# Tuning an antibody against a Vibrio HPt domain-containing protein

The target, an HPt domain-containing protein from Vibrio: MINFDVLNTYMDNDVDLIVTVFSTYLEDHTSDIERIDELYASRCWSELYLLAHSLKGILESFGEDTAVIAFQRIEEKTRNDTAPDSSDIAIVTKELAAINQQIFAYLKNMQ

The starting antibody Fv, numbered sequentially along each chain: VH: QVQLVQSGAEVKKPGASVKVSCKASGYTFTKALINWVRQAPGQGLEWMGDIDPKDGTAQYDKKFQGRVTMTRDTSISTAYMELSRLRSDDTAVYYCARSTIFFGSHGPISVWGQGTTVTVSS VL: DIQMTQSPSFLSASVGDRVTITCRASQGRRSGLAWYQQKPEKAPKRLIYAGSMLTSGVPSRFSGSGSGTEFTLTISSLQPEDFATYYCQQVFGTTTTFGQGTKLEIK

Computed backbone of the complex, before any changes:
């Protein structure tokens, strides 16, 4: 889940920045849940590593701490060419869905 | 409240240089870009370049490369634009403008300075 | 580099009219697209950012739409204070470009 207190502090309470970041996130990352599932099923560890690393960095800036920890474990496994635990895949896909819903709601309230 | 306050009007002769200042307030100066945009009389907006105040890295539009230098002083939250070898067609209003930086990308301009008129005449 | 074409360059309209201004970009992102209003001897003022988001305090008669390479600004019922010059801006990655502007005058 996005931590809006951390997010607002990190972004200096700049609503225009938050809207721009969230709009960019949806353009770039709306399909990431499906991509994670595809990469995991096909055992594409190098690509899954890059995606996990990228999403971890973004979610850290959102103050998120559940998926970030699971992505850190996914990074460790995939960096060593090893399959991540399926429980960590389930955690990140569940949290990304919740994060997408938070972003949709935030942007809708701005309209 | 985010605010950009620019230095006053300048009158210059061809061949001289001008340095315009832009003092930022109401936000963390190192967390956003400062853009420089000019507008000749009766003309549109022309982006000149931007500077990242965090590390002083600047990029310039090709039209101005070799004549423009963008700098900053983080201790006083101030950005500078210097344009050298001035010509009469450099007569314009020069704006500084804040935009955001996120995840290796730039955002659109959010706040404009009041503008600085530079007149280049013989 | 982004090539931007804004149309029309000049528009004459009456109070109450619906007006539409278009920007086409060689590369575009909705999240990097903004619209600005500029009155004579004033700095530009942002109306819309992220393609369709109104800046705080901007009247709801202004709207933005579009995606990909084509974006529009619409004023649903023109008011006397809306006579100004309008600019679009596209930011794509670290690159930025302005449209050439649309001067909206009273008919």
């Amino acid at each position: 889940m996005i931590n809006f207190d951390v997010l607002n502090t990190y972004m200096d309470n700049d609503v225009d920045l938050i809207v721009t970041v969230f709009s960019t996130y949806l353009e770039d990352h709306t399909s990431d849940i499906e991509r994670i599932d595809e990469l995991y099923a096909s055992r594409c560890w190098s690509e899954l590593y890059l995606l996990a690393h990228s999403l971890k960095g973004i979610l850290e800036s959102f103050g998120e701490d559940t998926a970030v920890i699971a992505f850190q474990r996914i990074e460790e496994k995939t960096r060593n060419d090893t399959a991540p635990d399926s429980s960590d895949i389930a955690i990140v896909t569940k949290e990304l869905a919740a994060i997408n819903q938070q972003i949709f709601a935030y942007l809708k309230n701005m309209q | 409240q985010v605010q950009l306050v620019q230095s006053g009007a300048e009158v210059k002769k061809p061949g001289a240089s001008v340095k315009v200042s832009c003092k930022a307030s109401g936000y963390t100066f190192t967390k956003a870009l400062i853009n420089w945009v000019r507008q000749a009389p009766g003309q549109g907006l022309e982006w000149m370049g931007d500077i990242d105040p965090k590390d002083g890295t600047a990029q310039y539009d090709k039209k101005f490369q070799g004549r423009v230098t963008m700098t900053r002083d983080t201790s006083i939250s101030t950005a500078y634009m210097e344009l050298s070898r001035l010509r009469s067609d450099d007569t314009a209003v020069y704006y500084c403008a804040r935009s955001t930086i996120f995840f290796g990308s730039h955002g659109p301009i959010s706040v404009w300075g009041q503008g600085t008129t530079v007149t280049v005449s013989s | 580099d982004i090539q931007m074409t804004q149309s029309p360059s000049f528009l004459s309209a009456s109070v109450g009219d619906r007006v539409t201004i278009t920007c086409r970009a060689s590369q575009g992102r909705r999240s990097g697209l903004a619209w600005y209003q500029q009155k004579p001897e004033k700095a530009p003022k942002r109306l819309i950012y992220a393609g369709s988001m109104l800046t705080s305090g901007v009247p709801s008669r202004f709207s933005g739409s579009g995606s990909g390479t084509e974006f529009t600004l619409t004023i649903s019922s023109l008011q006397p204070e809306d006579f100004a010059t309008y600019y679009c801006q596209q930011v794509f990655g670290t690159t930025t470009t302005f449209g050439q502007g649309t001067k909206l005058e009273i008919k």

All structures and outcomes here are computed predictions, not laboratory measurements.

## Step 1

With heavy-chain T28N + light-chain S31D, does the binder become less sticky toward the target?

Prediction: Yes, much less sticky. The starting design remains the incumbent, the best so far.

Heavy-chain T28 hydrogen-bonds to target D12, and light-chain S31, in CDR-L1, to target T24 and E27. An aspartate beside E27 may be repelled, but the variant cannot be placed reliably enough to check.

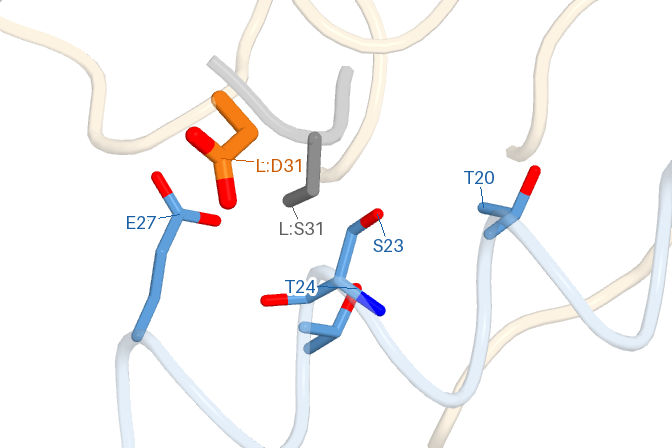
Light-chain S31D, overlaid on the incumbent's pose, with the old side chain gray, the new one orange and target T20, S23, T24 and E27 blue. Only one of the repeated predictions is pictured each time, with dashes for its possible hydrogen bonds; the discussion ignores those that don't recur across predictions.

## Step 2

If we make heavy-chain P108L + light-chain Y49E, do we lose affinity?

Prediction: Yes, affinity falls.

Light-chain Y49, a framework residue, hydrogen-bonds to target D16. Glutamate bonds to target T20 instead and brings a negative charge close to D16, a likely penalty. Heavy-chain 108 only grazes T20, as proline or leucine.

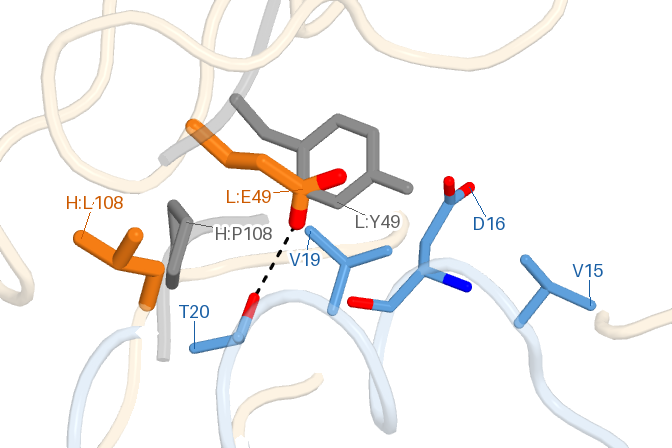
Light-chain Y49E + heavy-chain P108L, with target D16, V19 and T20.

## Step 3

If we introduce heavy-chain F103S + light-chain R29L, should we expect the binder to improve?

Prediction: No, expect a steep decline.

Heavy-chain F103, in CDR-H3, rests against target V21, I58 and S61, while light-chain R29 forms salt bridges with target E27 and D28. The swaps remove both the ring and the charge. Either loss could matter, and the new pose is uncertain.

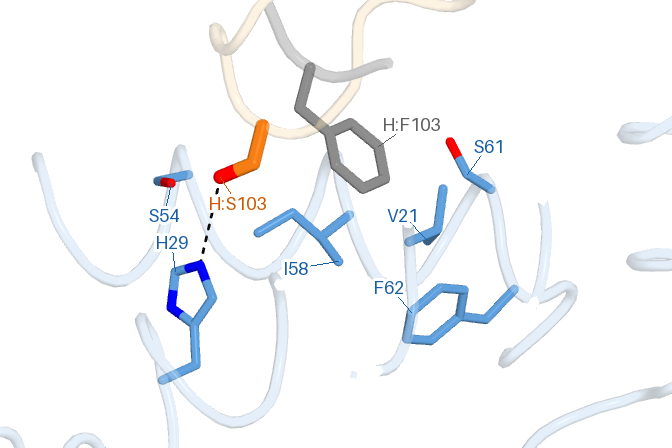
Heavy-chain F103S, with target V21, I58 and S61.

## Step 4

Does heavy-chain G107S + light-chain S31R make the binder less sticky?

Prediction: Yes, far less sticky.

Heavy-chain G107 hardly reaches target T20, whereas light-chain S31 lies against target S23 and T24. Arginine might seem a good partner for nearby target E27, but it may be too bulky here. No dependable pose emerges to test that idea.

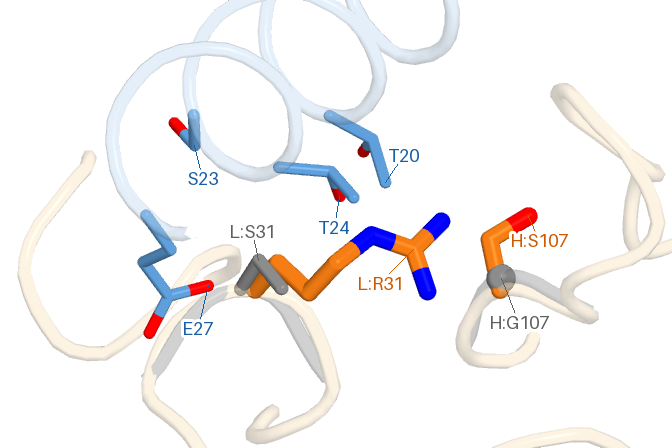
Light-chain S31R + heavy-chain G107S, overlaid on the incumbent's pose, with target T20, S23, T24 and E27.

## Step 5

Do we lose affinity with light-chain R29D + Y49F?

Prediction: Yes, affinity falls sharply.

Aspartate reverses the charge that pairs with target E27 and D28, and phenylalanine lacks the hydroxyl that tyrosine offers target D16. Both plausibly suit these acidic patches less well, though the variant's own contacts are unresolved.

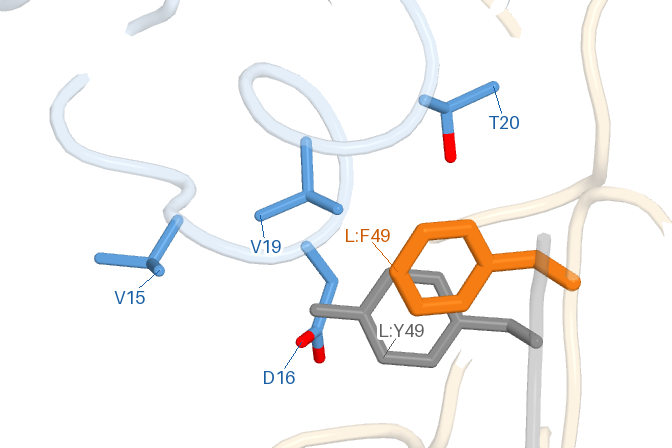
Light-chain Y49F, with target D16, V19 and T20.

## Step 6

Should we expect heavy-chain F103R + light-chain S31R to improve the binder?

Prediction: No, expect a large decline.

Long, positive side chains replace both the ring against target V21 and I58 and the serine bonded to target T24 and E27. The model settles on no clear arrangement, so poor fit is only a possibility.

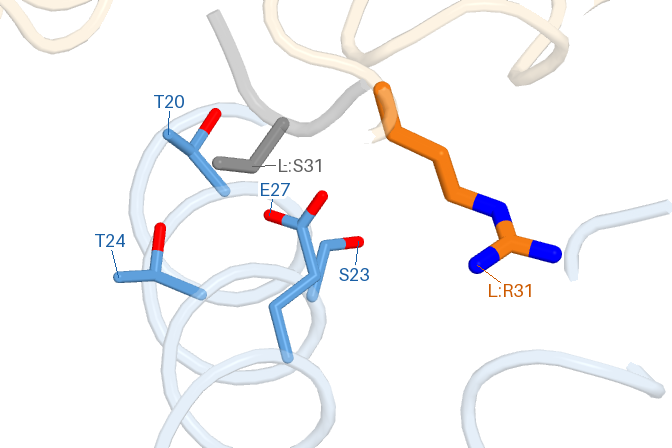
Light-chain S31R, overlaid on the incumbent's pose, with target S23, T24 and E27.

## Step 7

With heavy-chain G107M + light-chain S31N, does the binder become less sticky?

Prediction: Yes, less sticky.

Methionine adds a side chain near target T20. Asparagine keeps light-chain 31 polar but is longer than serine, so it may miss the hydrogen bonds to target T24 and E27. The placement is too uncertain to tell.

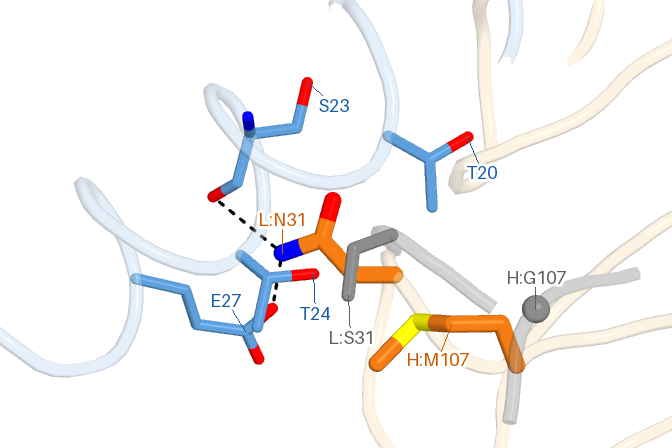
Light-chain S31N + heavy-chain G107M, with target T20, S23, T24 and E27.

## Step 8

If we make heavy-chain G107A + light-chain S31N, do we lose affinity?

Prediction: Yes, a great deal.

Again there is no trustworthy pose. However, this variant differs from the previous one only at heavy-chain 107, and it falls further. Alongside S31N at least, methionine fares better than alanine, perhaps because it can reach target T20.

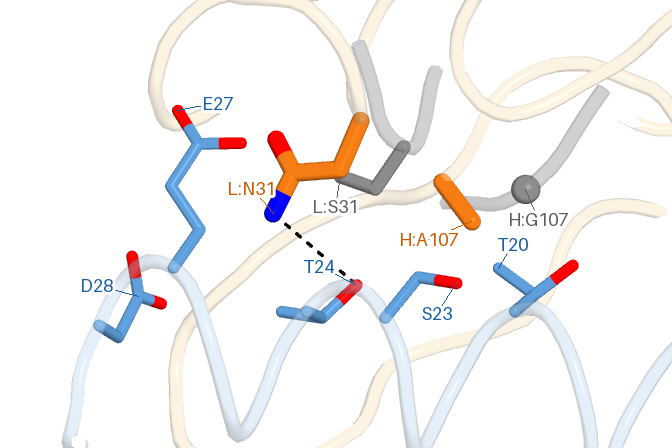
Light-chain S31N + heavy-chain G107A, with target T20, T24, E27 and D28.

## Step 9

If we introduce heavy-chain F103D + G107L, should we expect the binder to improve?

Prediction: Yes, improvement is expected. Both swaps enter the incumbent.

Aspartate gives up the ring's contacts with target V21 and S61, keeps I58, and hydrogen-bonds to target H29 and S54. Leucine settles against target T20, which glycine only brushes. Together these gains may outweigh placing a negative charge near target D28.

Elsewhere, heavy-chain F102 gains target Y25 and light-chain Y49 gains T20, while light-chain S31 and M53 lose target S23 and L107, respectively.

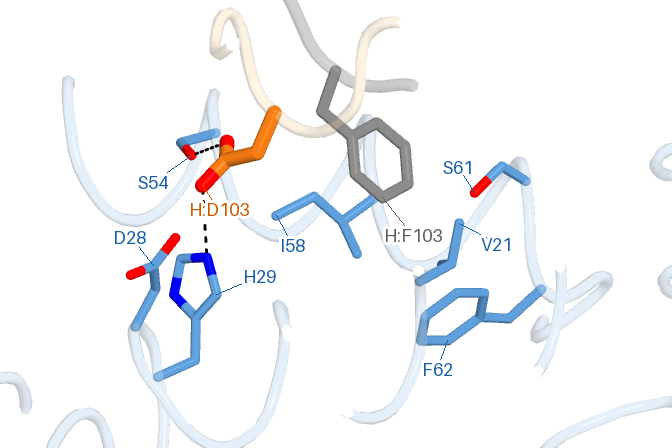
Heavy-chain F103D, with target D28, H29, S54 and I58.

## Step 10

Is the binder less sticky with heavy-chain D103R + light-chain S31R?

Prediction: Yes, much less sticky than the new incumbent.

The arginines displace side chains that hydrogen-bond to target H29, S54 and E27. As in step 6, this pair yields no reliable pose, so leucine at heavy-chain 107 does not appear to rescue it.

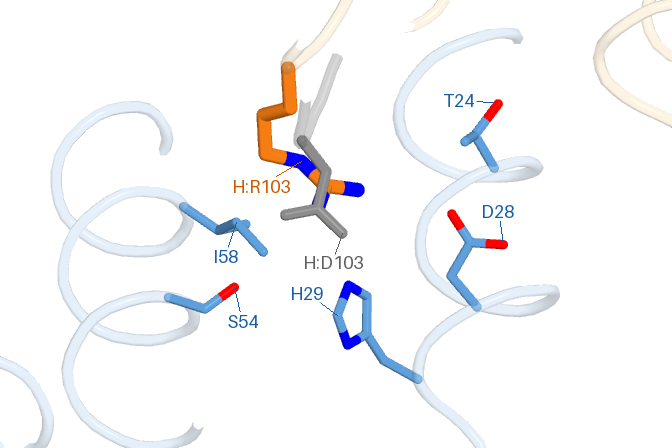
Heavy-chain D103R, with target D28, H29, S54 and I58.

## Step 11

Does heavy-chain D103F + light-chain R29H cost us affinity?

Prediction: Yes, affinity drops steeply.

The restored phenylalanine meets target G57, I58 and S61 but cannot make aspartate's hydrogen bonds. The light-chain histidine touches target E27 without arginine's salt bridges to E27 and D28. Losing polar pairings at either site could explain the drop.

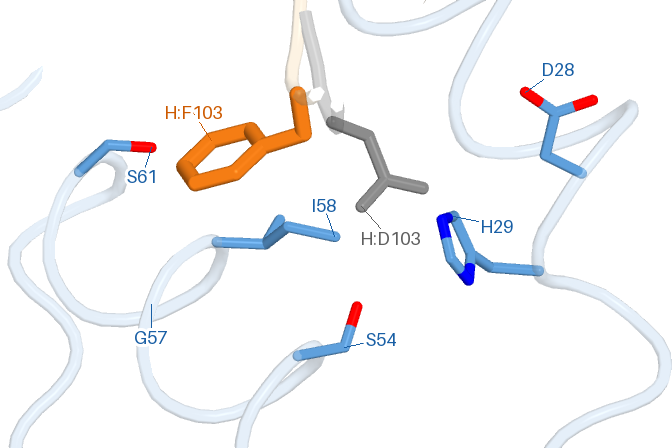
Heavy-chain D103F, with target H29, S54, G57, I58 and S61.

## Step 12

Should we expect an improvement from heavy-chain T100H + light-chain R30K?

Prediction: Yes, a large one. This variant becomes the incumbent.

Histidine, in CDR-H3, leans on target L17 as threonine does, and lysine keeps the backbone hydrogen bond to target E27. Light-chain S31 regains contact with target S23 and its bond to T24, while light-chain Y49 leaves target T20. These modest shifts do not explain so large a gain, and neither swap can claim it alone.

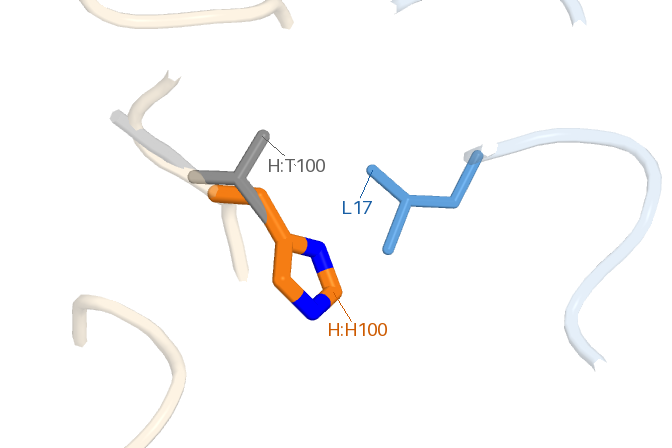
Heavy-chain T100H, with target L17.

## Step 13

With heavy-chain R98K + F102W, does the binder become less sticky?

Prediction: Yes, less sticky.

Lysine preserves the salt bridge to target D14. Heavy-chain F102 nestles among target V21, T24, Y25, I58 and F62, and tryptophan keeps all but Y25. The larger ring may fit this mostly hydrophobic patch less neatly, although the lysine could also contribute.

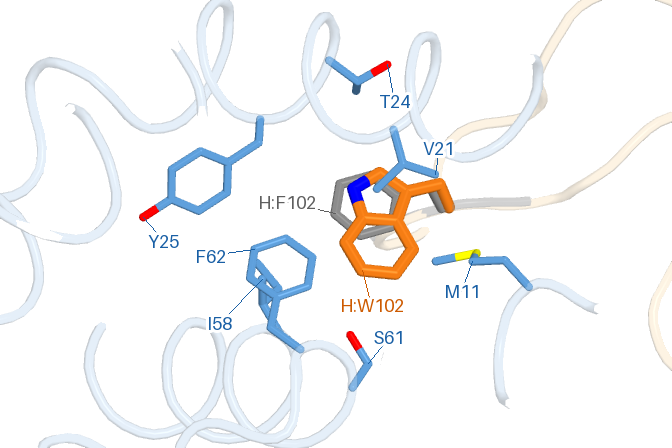
Heavy-chain F102W, with target V21, T24, Y25, I58 and F62.

## Step 14

If we make heavy-chain T28I + light-chain S31I, do we lose affinity?

Prediction: Yes, by a wide margin.

Heavy-chain 28 now only skims target D12, with either side chain. The light-chain isoleucine contacts target T20, S23 and T24 but loses serine's hydrogen bonds to T24 and E27, a likely cost. Light-chain K30 also loses its bond to E27, and heavy-chain K31 its salt bridge to D12.

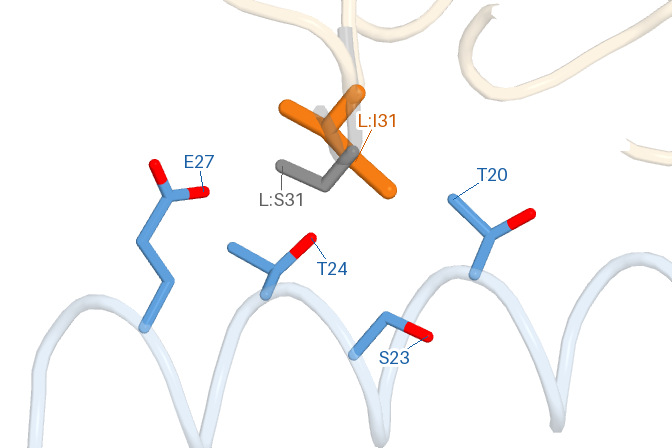
Light-chain S31I, with target T20, S23, T24 and E27.

## Step 15

If we introduce light-chain Y49H + M53F, should the binder improve?

Prediction: Yes, expect an improvement. Both swaps are carried forward.

Histidine retains tyrosine's contacts with target D16 and V19 and adds a hydrogen bond to T20. Phenylalanine, in CDR-L2, extends methionine's coverage of target V19 and M110 to target L107 and Q111. Light-chain S56 also gains hydrogen bonds to D16. These additions seem to outweigh losing light-chain R46's salt bridge to D16 and light-chain S31's bond to target T24.

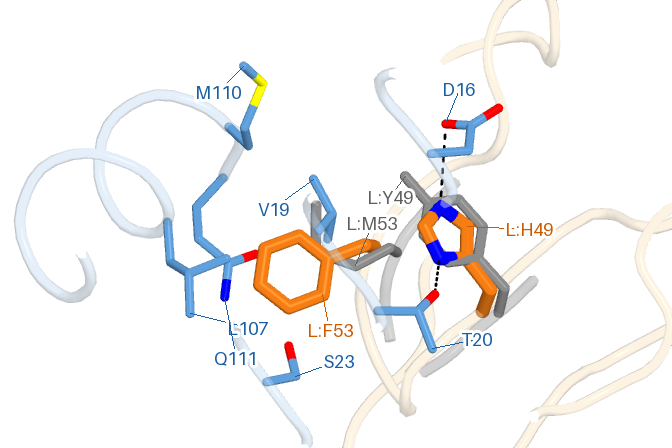
Light-chain Y49H + M53F, with target D16, V19, T20, L107, M110 and Q111.

## Step 16

Does heavy-chain K31Y + light-chain A50Q leave the binder less sticky?

Prediction: Yes, less sticky.

Glutamine reaches further than alanine and hydrogen-bonds to target S23 and T24. Tyrosine, however, forfeits lysine's salt bridge to target D12 and its bond to the backbone of target Y10. Heavy-chain F102 also loses target F62, and light-chain H49 its bond to target D16. The new bonds apparently do not cover these losses.

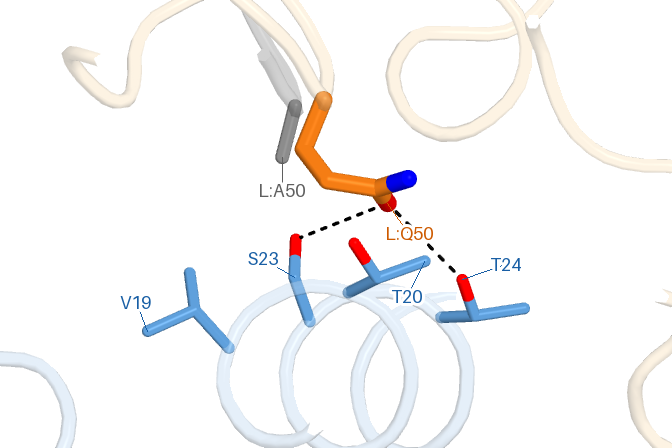
Light-chain A50Q, with target T20, S23 and T24.

## Step 17

Do we lose affinity with heavy-chain Y27K + light-chain S31Y?

Prediction: Yes, affinity falls, and the incumbent stays.

Heavy-chain Y27 scarcely meets target D12, and lysine finds no lasting contact. The light-chain tyrosine keeps the backbone bond to target E27 but trades the side-chain bond for one to target D28. Salt bridges from light-chain R29 to E27 and from heavy-chain R98 to target D14 disappear, which may account for the decline.

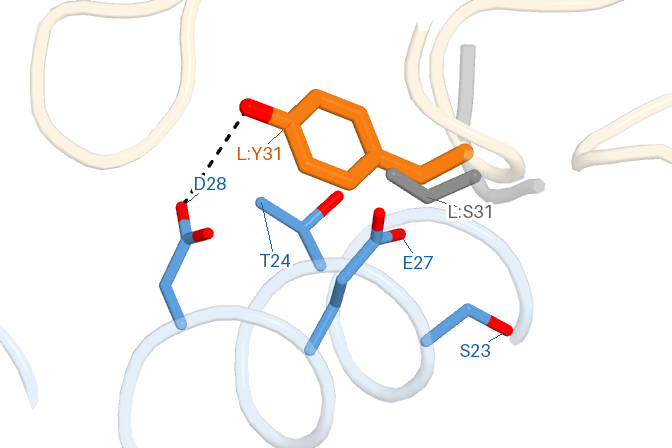
Light-chain S31Y, with target S23, T24, E27 and D28.

## The final design

The best design is the incumbent from step 15, predicted to be far better than the start. It carries heavy-chain T100H + F103D + G107L and light-chain R30K + Y49H + M53F.

Its sequence: VH: QVQLVQSGAEVKKPGASVKVSCKASGYTFTKALINWVRQAPGQGLEWMGDIDPKDGTAQYDKKFQGRVTMTRDTSISTAYMELSRLRSDDTAVYYCARSHIFDGSHLPISVWGQGTTVTVSS VL: DIQMTQSPSFLSASVGDRVTITCRASQGRKSGLAWYQQKPEKAPKRLIHAGSFLTSGVPSRFSGSGSGTEFTLTISSLQPEDFATYYCQQVFGTTTTFGQGTKLEIK

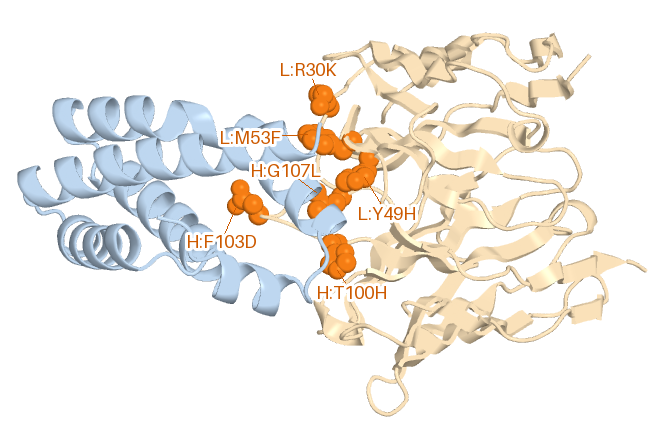
The final complex, with the target pale blue, the binder pale orange and side chains that differ from the start as orange spheres.

## What this target wants

The predictions favor positive side chains facing several target acids: heavy-chain K31 at D12, heavy-chain R98 at D14, and light-chain R29 at E27 and D28. They also favor compact hydrogen-bonding groups, with light-chain S31 at target E27 and light-chain H49 and S56 at target D16. Light-chain K30 holds E27 through its backbone.

For packing, they favor rings and nonpolar side chains: heavy-chain H100 on target L17, heavy-chain F102 among target V21, Y25, I58 and F62, heavy-chain L107 on target T20, and light-chain F53 across target V19 and M110. Heavy-chain 103 can be polar, with aspartate bonding to target H29.

The predictions argue against removing the positive charge at light-chain 29 or heavy-chain 31, placing an acid beside target D16, or enlarging heavy-chain F102. Every variant that replaces light-chain S31 fares worse, whether the newcomer is charged, polar or hydrophobic. Because the swaps come in pairs, these preferences are firmer for combinations than for single residues.